# Point mutations in a minibinder against the monooxygenase HmoA

A glycine lies in a strand of the binding site on HmoA, a heme-degrading monooxygenase from Actinomycetes. Having no side chain, it leaves the backbone open amid a surface rich in arginine and histidine. A 70-residue minibinder against this site is mutated stepwise, each variant being compared with the template, the best design so far. All structures and binding effects are computed and would need confirmation by experiment.

Target sequence: MADTQVFRVMLRMQILPGKEQEFERVWYSVADVVGENPANVGQWLSKSAEEEGVYYIMSDWADEAGFRAFERSDAHVEHRKKLHPYRSHGTMTTQHVVFDLGRERLEARR

Starting binder: QNFKFDLKDPSVINILKSVFLGEEMAELDDEELKKVAKKAAKKYGKSDEYVDELFKNYSPYELETIAVLA

Folding the sequences together gives this model.
């Protein structure tokens, strides 16, 4: 298995007041758009513990090129369109994962 | 045409803020957002073609990030 560095994308989104639960349901309902992409290796939706209405969407990709290809795809356009109405603004940051100890913990429990 | 955009240029930042921090942003799809950008861009002397190239070279999340953080 090739030793490649996972590329992580984090979106921080301010969800419109009163639309939080619907946003969560929609995110879950369209998550397969991202997860069926062969380059995607994980996704997470988190609600900020500190900031009212703020959510983080994290996605992990086999490499940056795979993410950028998805980003240019029609699938991404449709995915973005489904999530867009629930938020006022958002930002994107990107990261190279240096260590991932979560998978090791899950595998150790087997 | 092989120009990298100057995303620290105040005119570019102001165009992006007009689009992504606008009150109706949540109701507009990506094509509609680009039309808003073209209208805003005229105020700063930027052509429709300039806006087309900007949105071709940067994803909507990248452009929005500039608007929010600048």
């Amino acid at each position: 298995m090739a030793d490649t560095q996972v590329f992580r994308v984090m979106l921080r989104m301010q969800i419109l007041p009163g639309k939080e639960q619907e946003f969560e349901r929609v995110w879950y309902s369209v998550a397969d758009v991202v997860g069926e992409n062969p380059a995607n290796v994980g996704q997470w939706l988190s609600k900020s513990a500190e900031e009212e209405g703020v959510y983080y969407i994290m996605s992990d990709w086999a490499d940056e090129a795979g993410f950028r290809a998805f980003e240019r795809s029609d699938a991404h356009v449709e995915h973005r369109k489904k999530l867009h109405p629930y938020r006022s603004h958002g930002t994107m940051t990107t990261q190279h994962v240096v260590f991932d100890l979560g998978r090791e913990r899950l595998e150790a429990r087997r | 045409q092989n120009f990298k955009f100057d995303l620290k240029d105040p005119s570019v930042i102001n165009i992006l803020k007009s689009v992504f921090l606008g009150e109706e942003m949540a109701e507009l799809d990506d094509e509609e957002l680009k039309k808003v950008a073209k209208k805003a861009a005229k105020k700063y002397g930027k052509s429709d073609e300039y806006v087309d190239e900007l949105f071709k070279n940067y994803s909507p999340y990248e452009l929005e990030t500039i608007a929010v953080l600048a």

## Step 1. E64T

Binder E64, in helix 4, forms a salt bridge with target R87, lies against H89 and G90, and hydrogen-bonds to the G90 backbone. The E64T variant is predicted to bind far less avidly than the template. It has no reliable placement on the target, plausibly because threonine lacks glutamate's charge and reach.

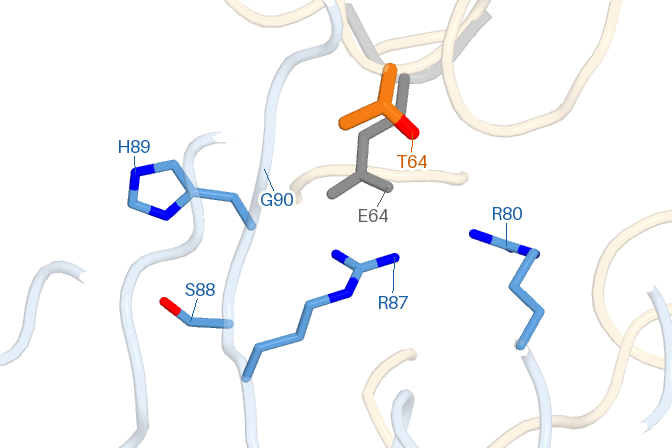
E64T overlaid on the template's pose, with the old side chain gray, the new one orange and target residues, including R87, H89 and G90, blue. Dashes in these pictures mark polar contacts in a single prediction; the text follows the consensus of the predictions, so the two can differ.

## Step 2. L69N

Binder L69, in helix 4, rests against target T91. After L69N, the binder is expected to bind much as before, and leucine stays. Asparagine only grazes T91, suggesting that the leucine contact contributes little.

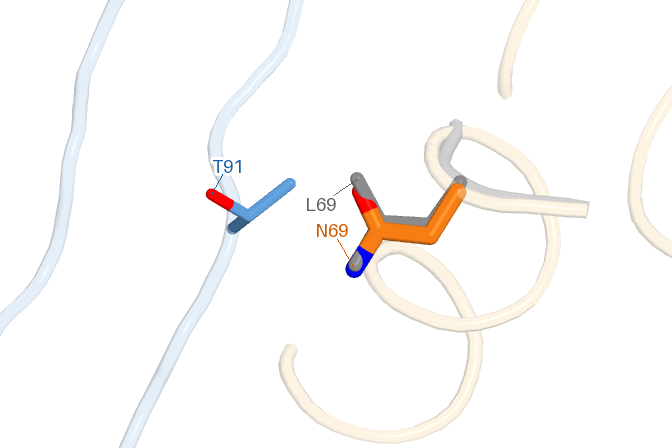
L69N beside target T91.

## Step 3. F20W

Binder F20, in helix 1, makes only glancing contact with target R80 and S88. The computed binding call for F20W is no change, so the template stands. Tryptophan finds no stable partner on the target, and binder A26 leaves target P85, a contact that appears dispensable.

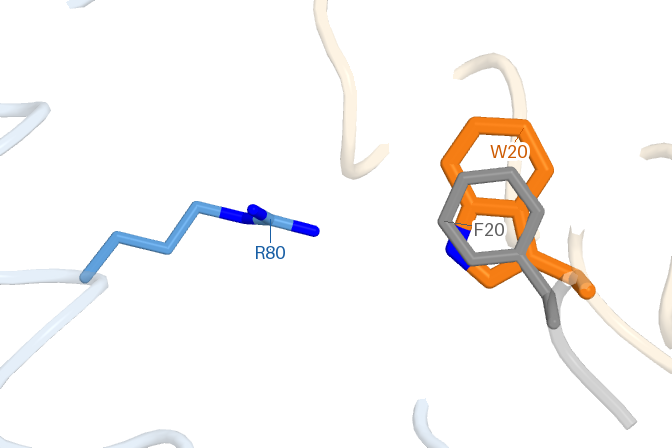
F20W near target R80.

## Step 4. E64N

This mutation puts a short amide in place of the glutamate that engages target R87, H89 and G90. For the binder carrying E64N, predicted association is strongly disfavored relative to the template. No dependable complex emerges. Asparagine can form hydrogen bonds, but probably cannot replace a longer, charged side chain.

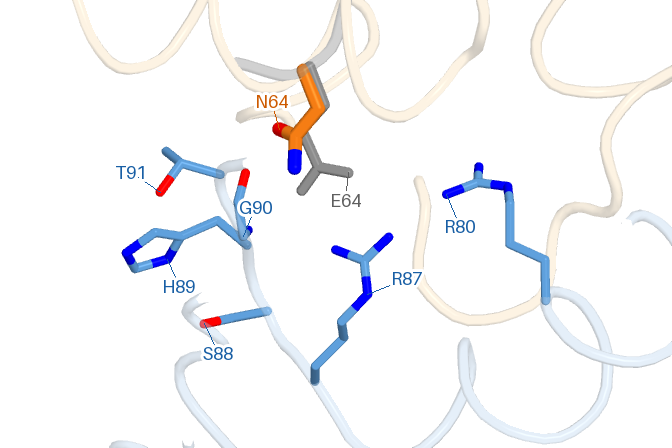
E64N overlaid on the template's pose, near target R87, H89 and G90.

## Step 5. E64D

Aspartate keeps the charge that pairs with target R87 while shortening the side chain by one methylene. In this model, E64D appears to leave the binder much worse at binding. Its position on the target becomes uncertain. Charge alone seems insufficient, and the carboxylate may need to reach R87 and the G90 backbone together.

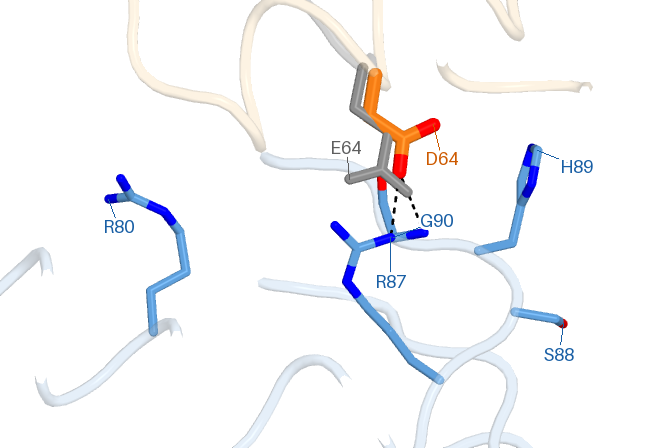
E64D with target R87, H89 and G90.

## Step 6. M25F

Binder M25, in a loop, lies against target H84 and makes a backbone hydrogen bond to it. The M25F variant is predicted to bind more avidly than the template, and replaces it. Phenylalanine preserves these interactions and extends the packing to target R87 and S88, so its broad ring probably covers this patch better. Elsewhere, binder A26 loses contact with target P85, and binder E62 is no longer close to the like-charged target E71.

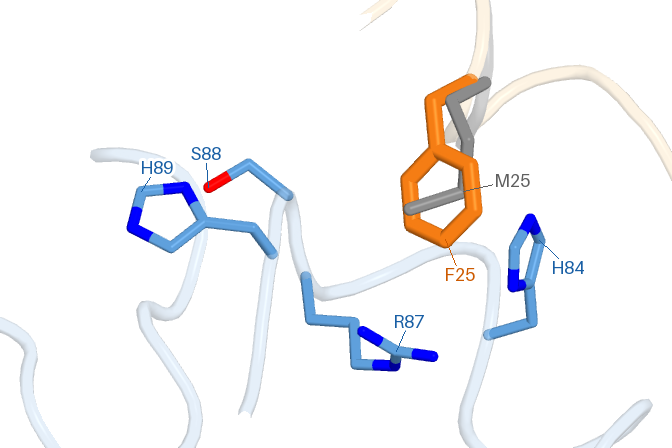
M25F with target H84, R87 and S88.

## Step 7. F25N

A small polar residue replaces the ring lying across target H84, R87 and S88. After F25N, the binder is expected to bind more loosely, and F25 is retained. Asparagine holds no lasting contact, not even the backbone hydrogen bond, suggesting that side-chain packing keeps this loop in place. Binder E62 also returns to the vicinity of target E71.

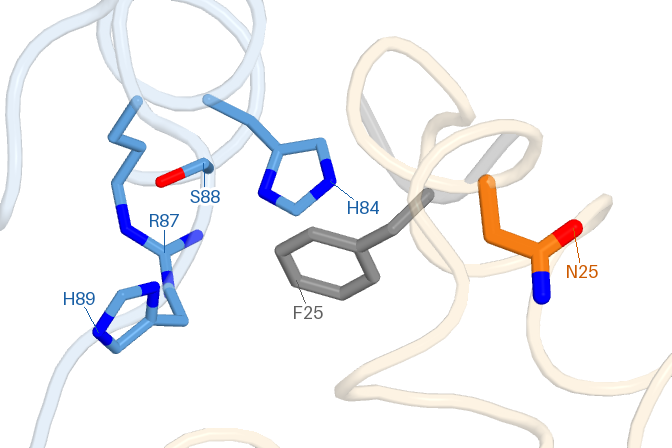
F25N with target H84, R87 and S88.

## Step 8. N2E

Binder N2 sits in the N-terminal loop and has no persistent contact with the target. The modelled binding call for N2E is no change, and the mutation is not kept. Glutamate likewise finds no partner, presumably being too remote to matter, although binder E62 again lies near target E71.

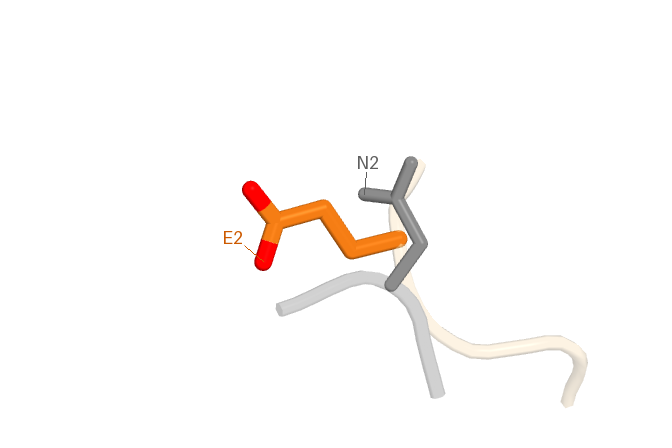
N2E, with no target residue close enough to draw.

## Step 9. E64Q

In the current template, E64 pairs with target R87, touches G90 and hydrogen-bonds to its backbone. For the binder carrying E64Q, computed association is heavily disfavored. The bound arrangement is poorly defined. Glutamine matches glutamate in length but is neutral, which points to a need for the charge as well as the reach.

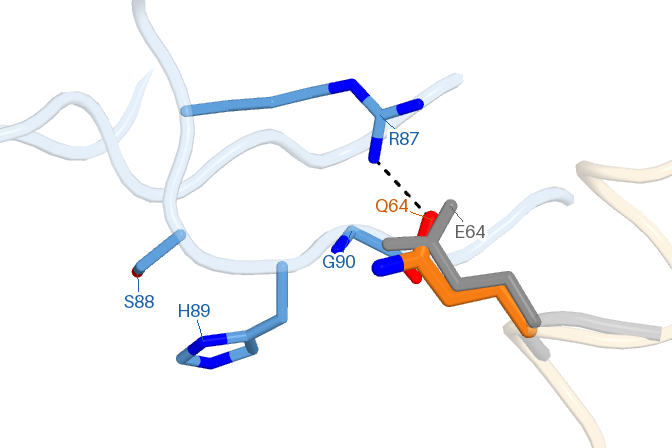
E64Q with target R87 and G90.

## Step 10. V68L

Binder V68, in helix 4, sits against target strand residues H89 and T91. In this model, V68L appears to leave the binder worse at binding, so valine stays. Leucine touches H89 but not T91. Packing is also lost between binder F25 and target S88, binder Y61 and target H76, and binder E64 and target G90. The longer side chain may wedge the helix away from the strand.

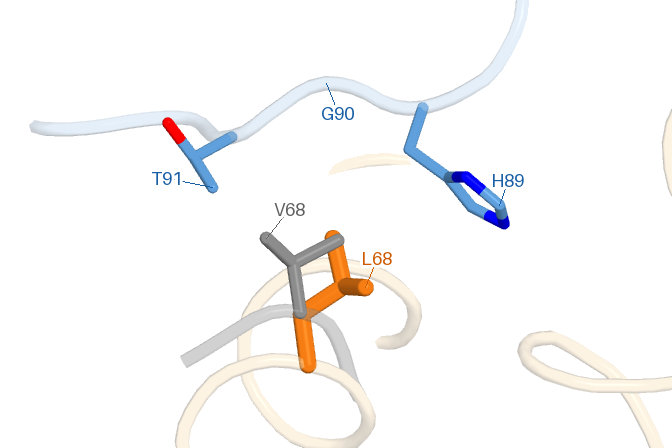
V68L with target H89, G90 and T91.

## Step 11. T65H

Binder T65, in helix 4, contacts target T91 and hydrogen-bonds to the backbone of target M92. The T65H variant is predicted to bind far less avidly than the template. It settles into no convincing pose. The imidazole is probably too bulky for a position where a small hydroxyl meets the strand backbone.

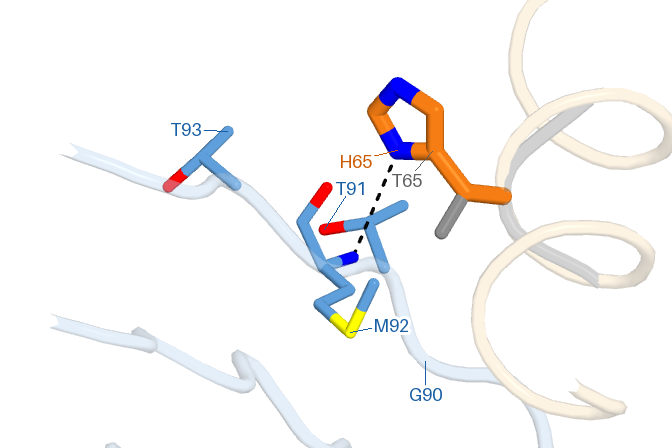
T65H with target T91 and M92.

## Step 12. F25Y

This mutation adds a hydroxyl to the ring covering target H84, R87 and S88. After F25Y, the binder is expected to bind as before, and phenylalanine remains. Tyrosine keeps the H84 interactions and R87 packing and gains a hydrogen bond to R87. However, it loses S88, and binder E62 is again near target E71. These changes may cancel, with the shared aromatic ring doing most of the work.

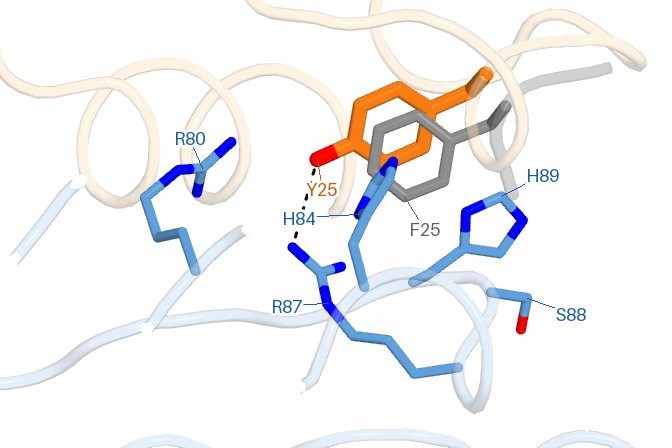
F25Y with target H84, R87 and S88.

## Step 13. E64A

Alanine trims to a methyl group the side chain that reaches target R87 and G90. The predicted binding call for E64A is a large loss. The binder cannot be placed reliably. Since alanine is unlikely to clash and suits a helix, the missing carboxylate interactions are the probable cause.

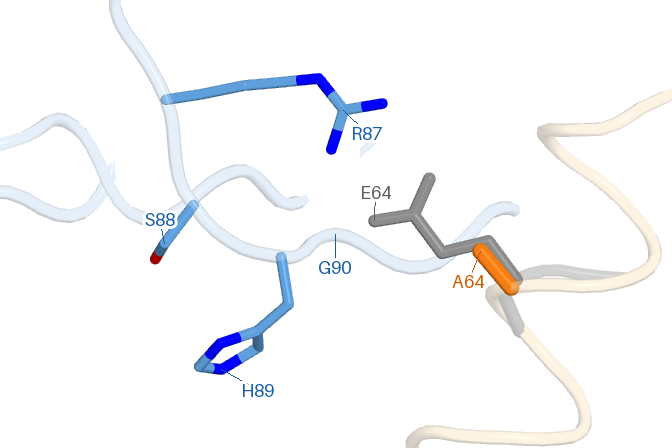
E64A overlaid on the template's pose, near target R87 and G90.

## Step 14. E64L

Leucine offers a nonpolar side chain where glutamate meets target R87 and G90. For the binder carrying E64L, modelled association is strongly disfavored relative to the template. No clear binding mode is found, suggesting that hydrophobic bulk cannot stand in for the salt bridge and hydrogen bond.

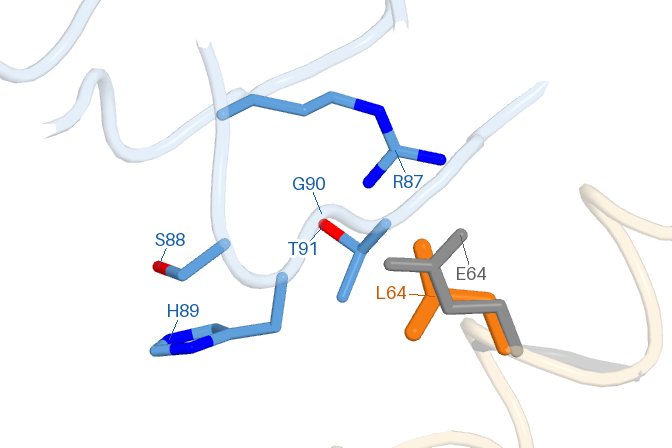
E64L overlaid on the template's pose, near target R87 and G90.

## Step 15. E64H

Histidine substitutes a polar ring for the carboxylate held by target R87 and G90. In this model, E64H appears to leave the binder far worse at binding, and E64 stays. The complex is again unresolved, presumably because imidazole offers the arginine no negative charge and has a different shape.

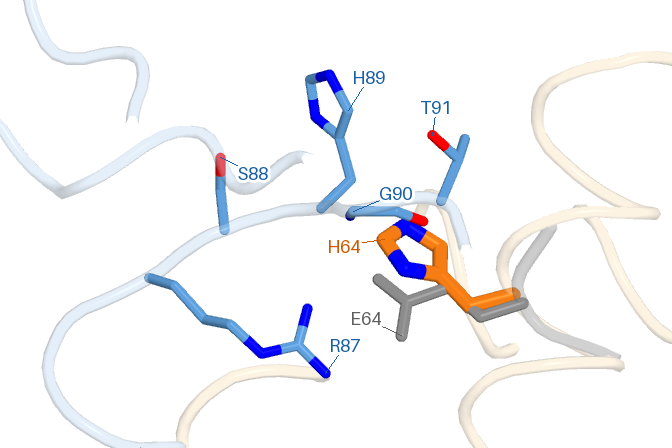
E64H overlaid on the template's pose, near target R87 and G90.

## Step 16. L28E

Binder L28, in a loop, makes a backbone hydrogen bond to target H84. The L28E variant is predicted to bind far less avidly than the template. It has no trustworthy pose, which a backbone contact alone does not explain. Leucine may support the loop's shape in a way that a charged residue cannot.

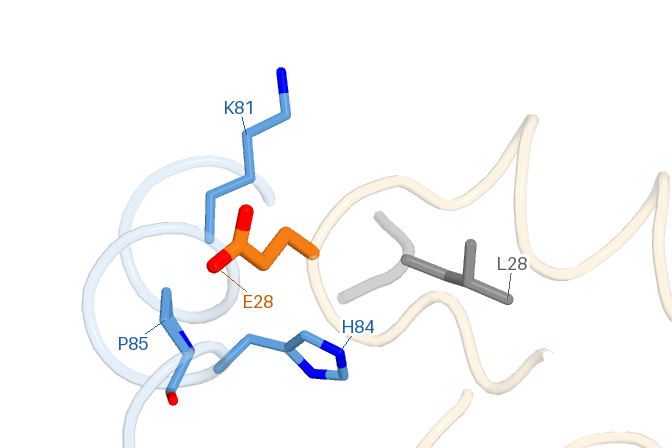
L28E overlaid on the template's pose, near target K81, H84 and P85.

## Step 17. L69K

Lysine replaces the helix 4 leucine that rests on target T91. After L69K, the binder is expected to bind more tightly, and this variant becomes the template. Lysine still lies against T91, and binder A26 regains contact with target P85. The contacts do not clearly explain the gain, though lysine may suit a partly exposed position by pairing an aliphatic stem with a solvated tip.

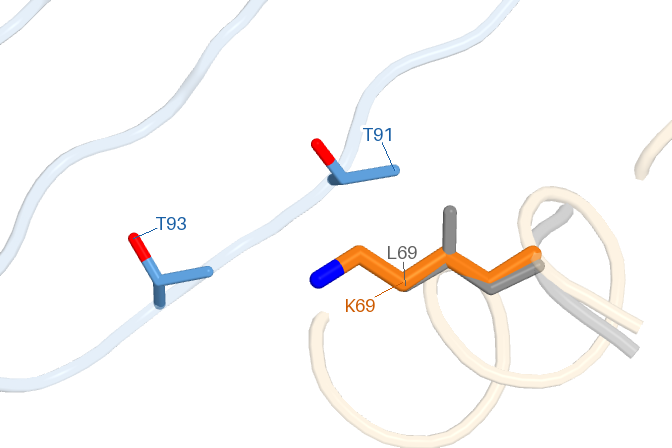
L69K with target T91 and T93.

## Step 18. P60Y

Binder P60, at the start of helix 4, lies against target R80. The computed binding call for P60Y is a gain, and the mutation is carried forward. Tyrosine also contacts R80, while binder D30, the salt-bridge partner of that arginine, now touches target K81. The ring may give the arginine a broader surface, although removing proline could also matter.

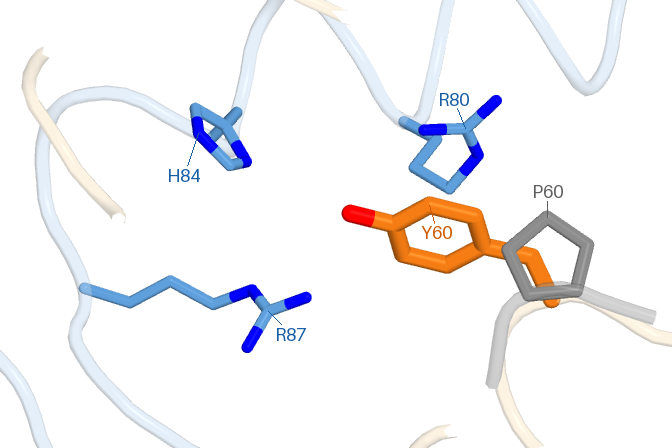
P60Y with target R80, H84 and R87.

## Step 19. E62K

Binder E62, in helix 4, forms a salt bridge with target R68 and contacts target M92. For the binder carrying E62K, predicted association is strongly disfavored relative to the template. Lysine maintains no contact with the target. Reversing the charge probably turns attraction to R68 into repulsion.

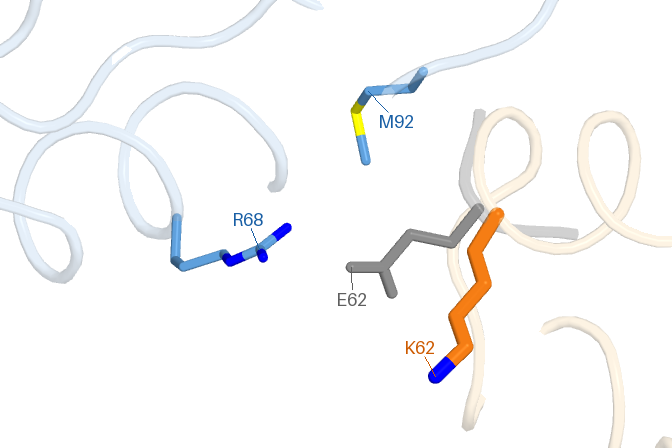
E62K with target R68 and M92.

## The resulting design and what the target favors

The best design carries M25F, P60Y and L69K. It is predicted to bind far better than the starting binder, through a confidently modelled interface.

Final binder: QNFKFDLKDPSVINILKSVFLGEEFAELDDEELKKVAKKAAKKYGKSDEYVDELFKNYSYYELETIAVKA

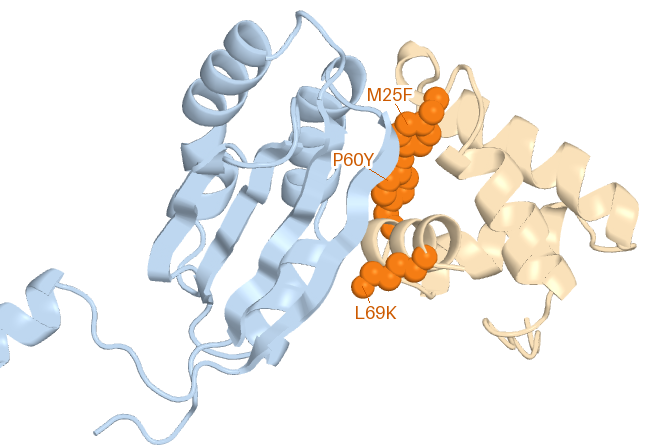
The final complex, with the target pale blue, the binder pale orange and the side chains that differ from the start as orange spheres.

The predictions favor a helix laid along the target strand around G90, with acidic side chains facing the surrounding arginines. Binder position 64 calls for glutamate, whose length and charge both appear necessary to engage target R87 and the G90 backbone. Binder E62 pairs with target R68, while the compact binder residues T65 and V68 fit closely against the strand. Binder D30, S59 and Y61 also meet the target, Y61 across a patch that includes target L11, M13 and M92, but no mutation tests them.

Around this core, the predictions favor phenylalanine or tyrosine at binder position 25 against target H84 and R87, tyrosine at 60 against target R80, leucine at 28 and lysine at 69. They disfavor every tested replacement of binder E64, a positive charge at 62, bulkier residues at 65 and 68, a small polar residue at 25 and glutamate at 28.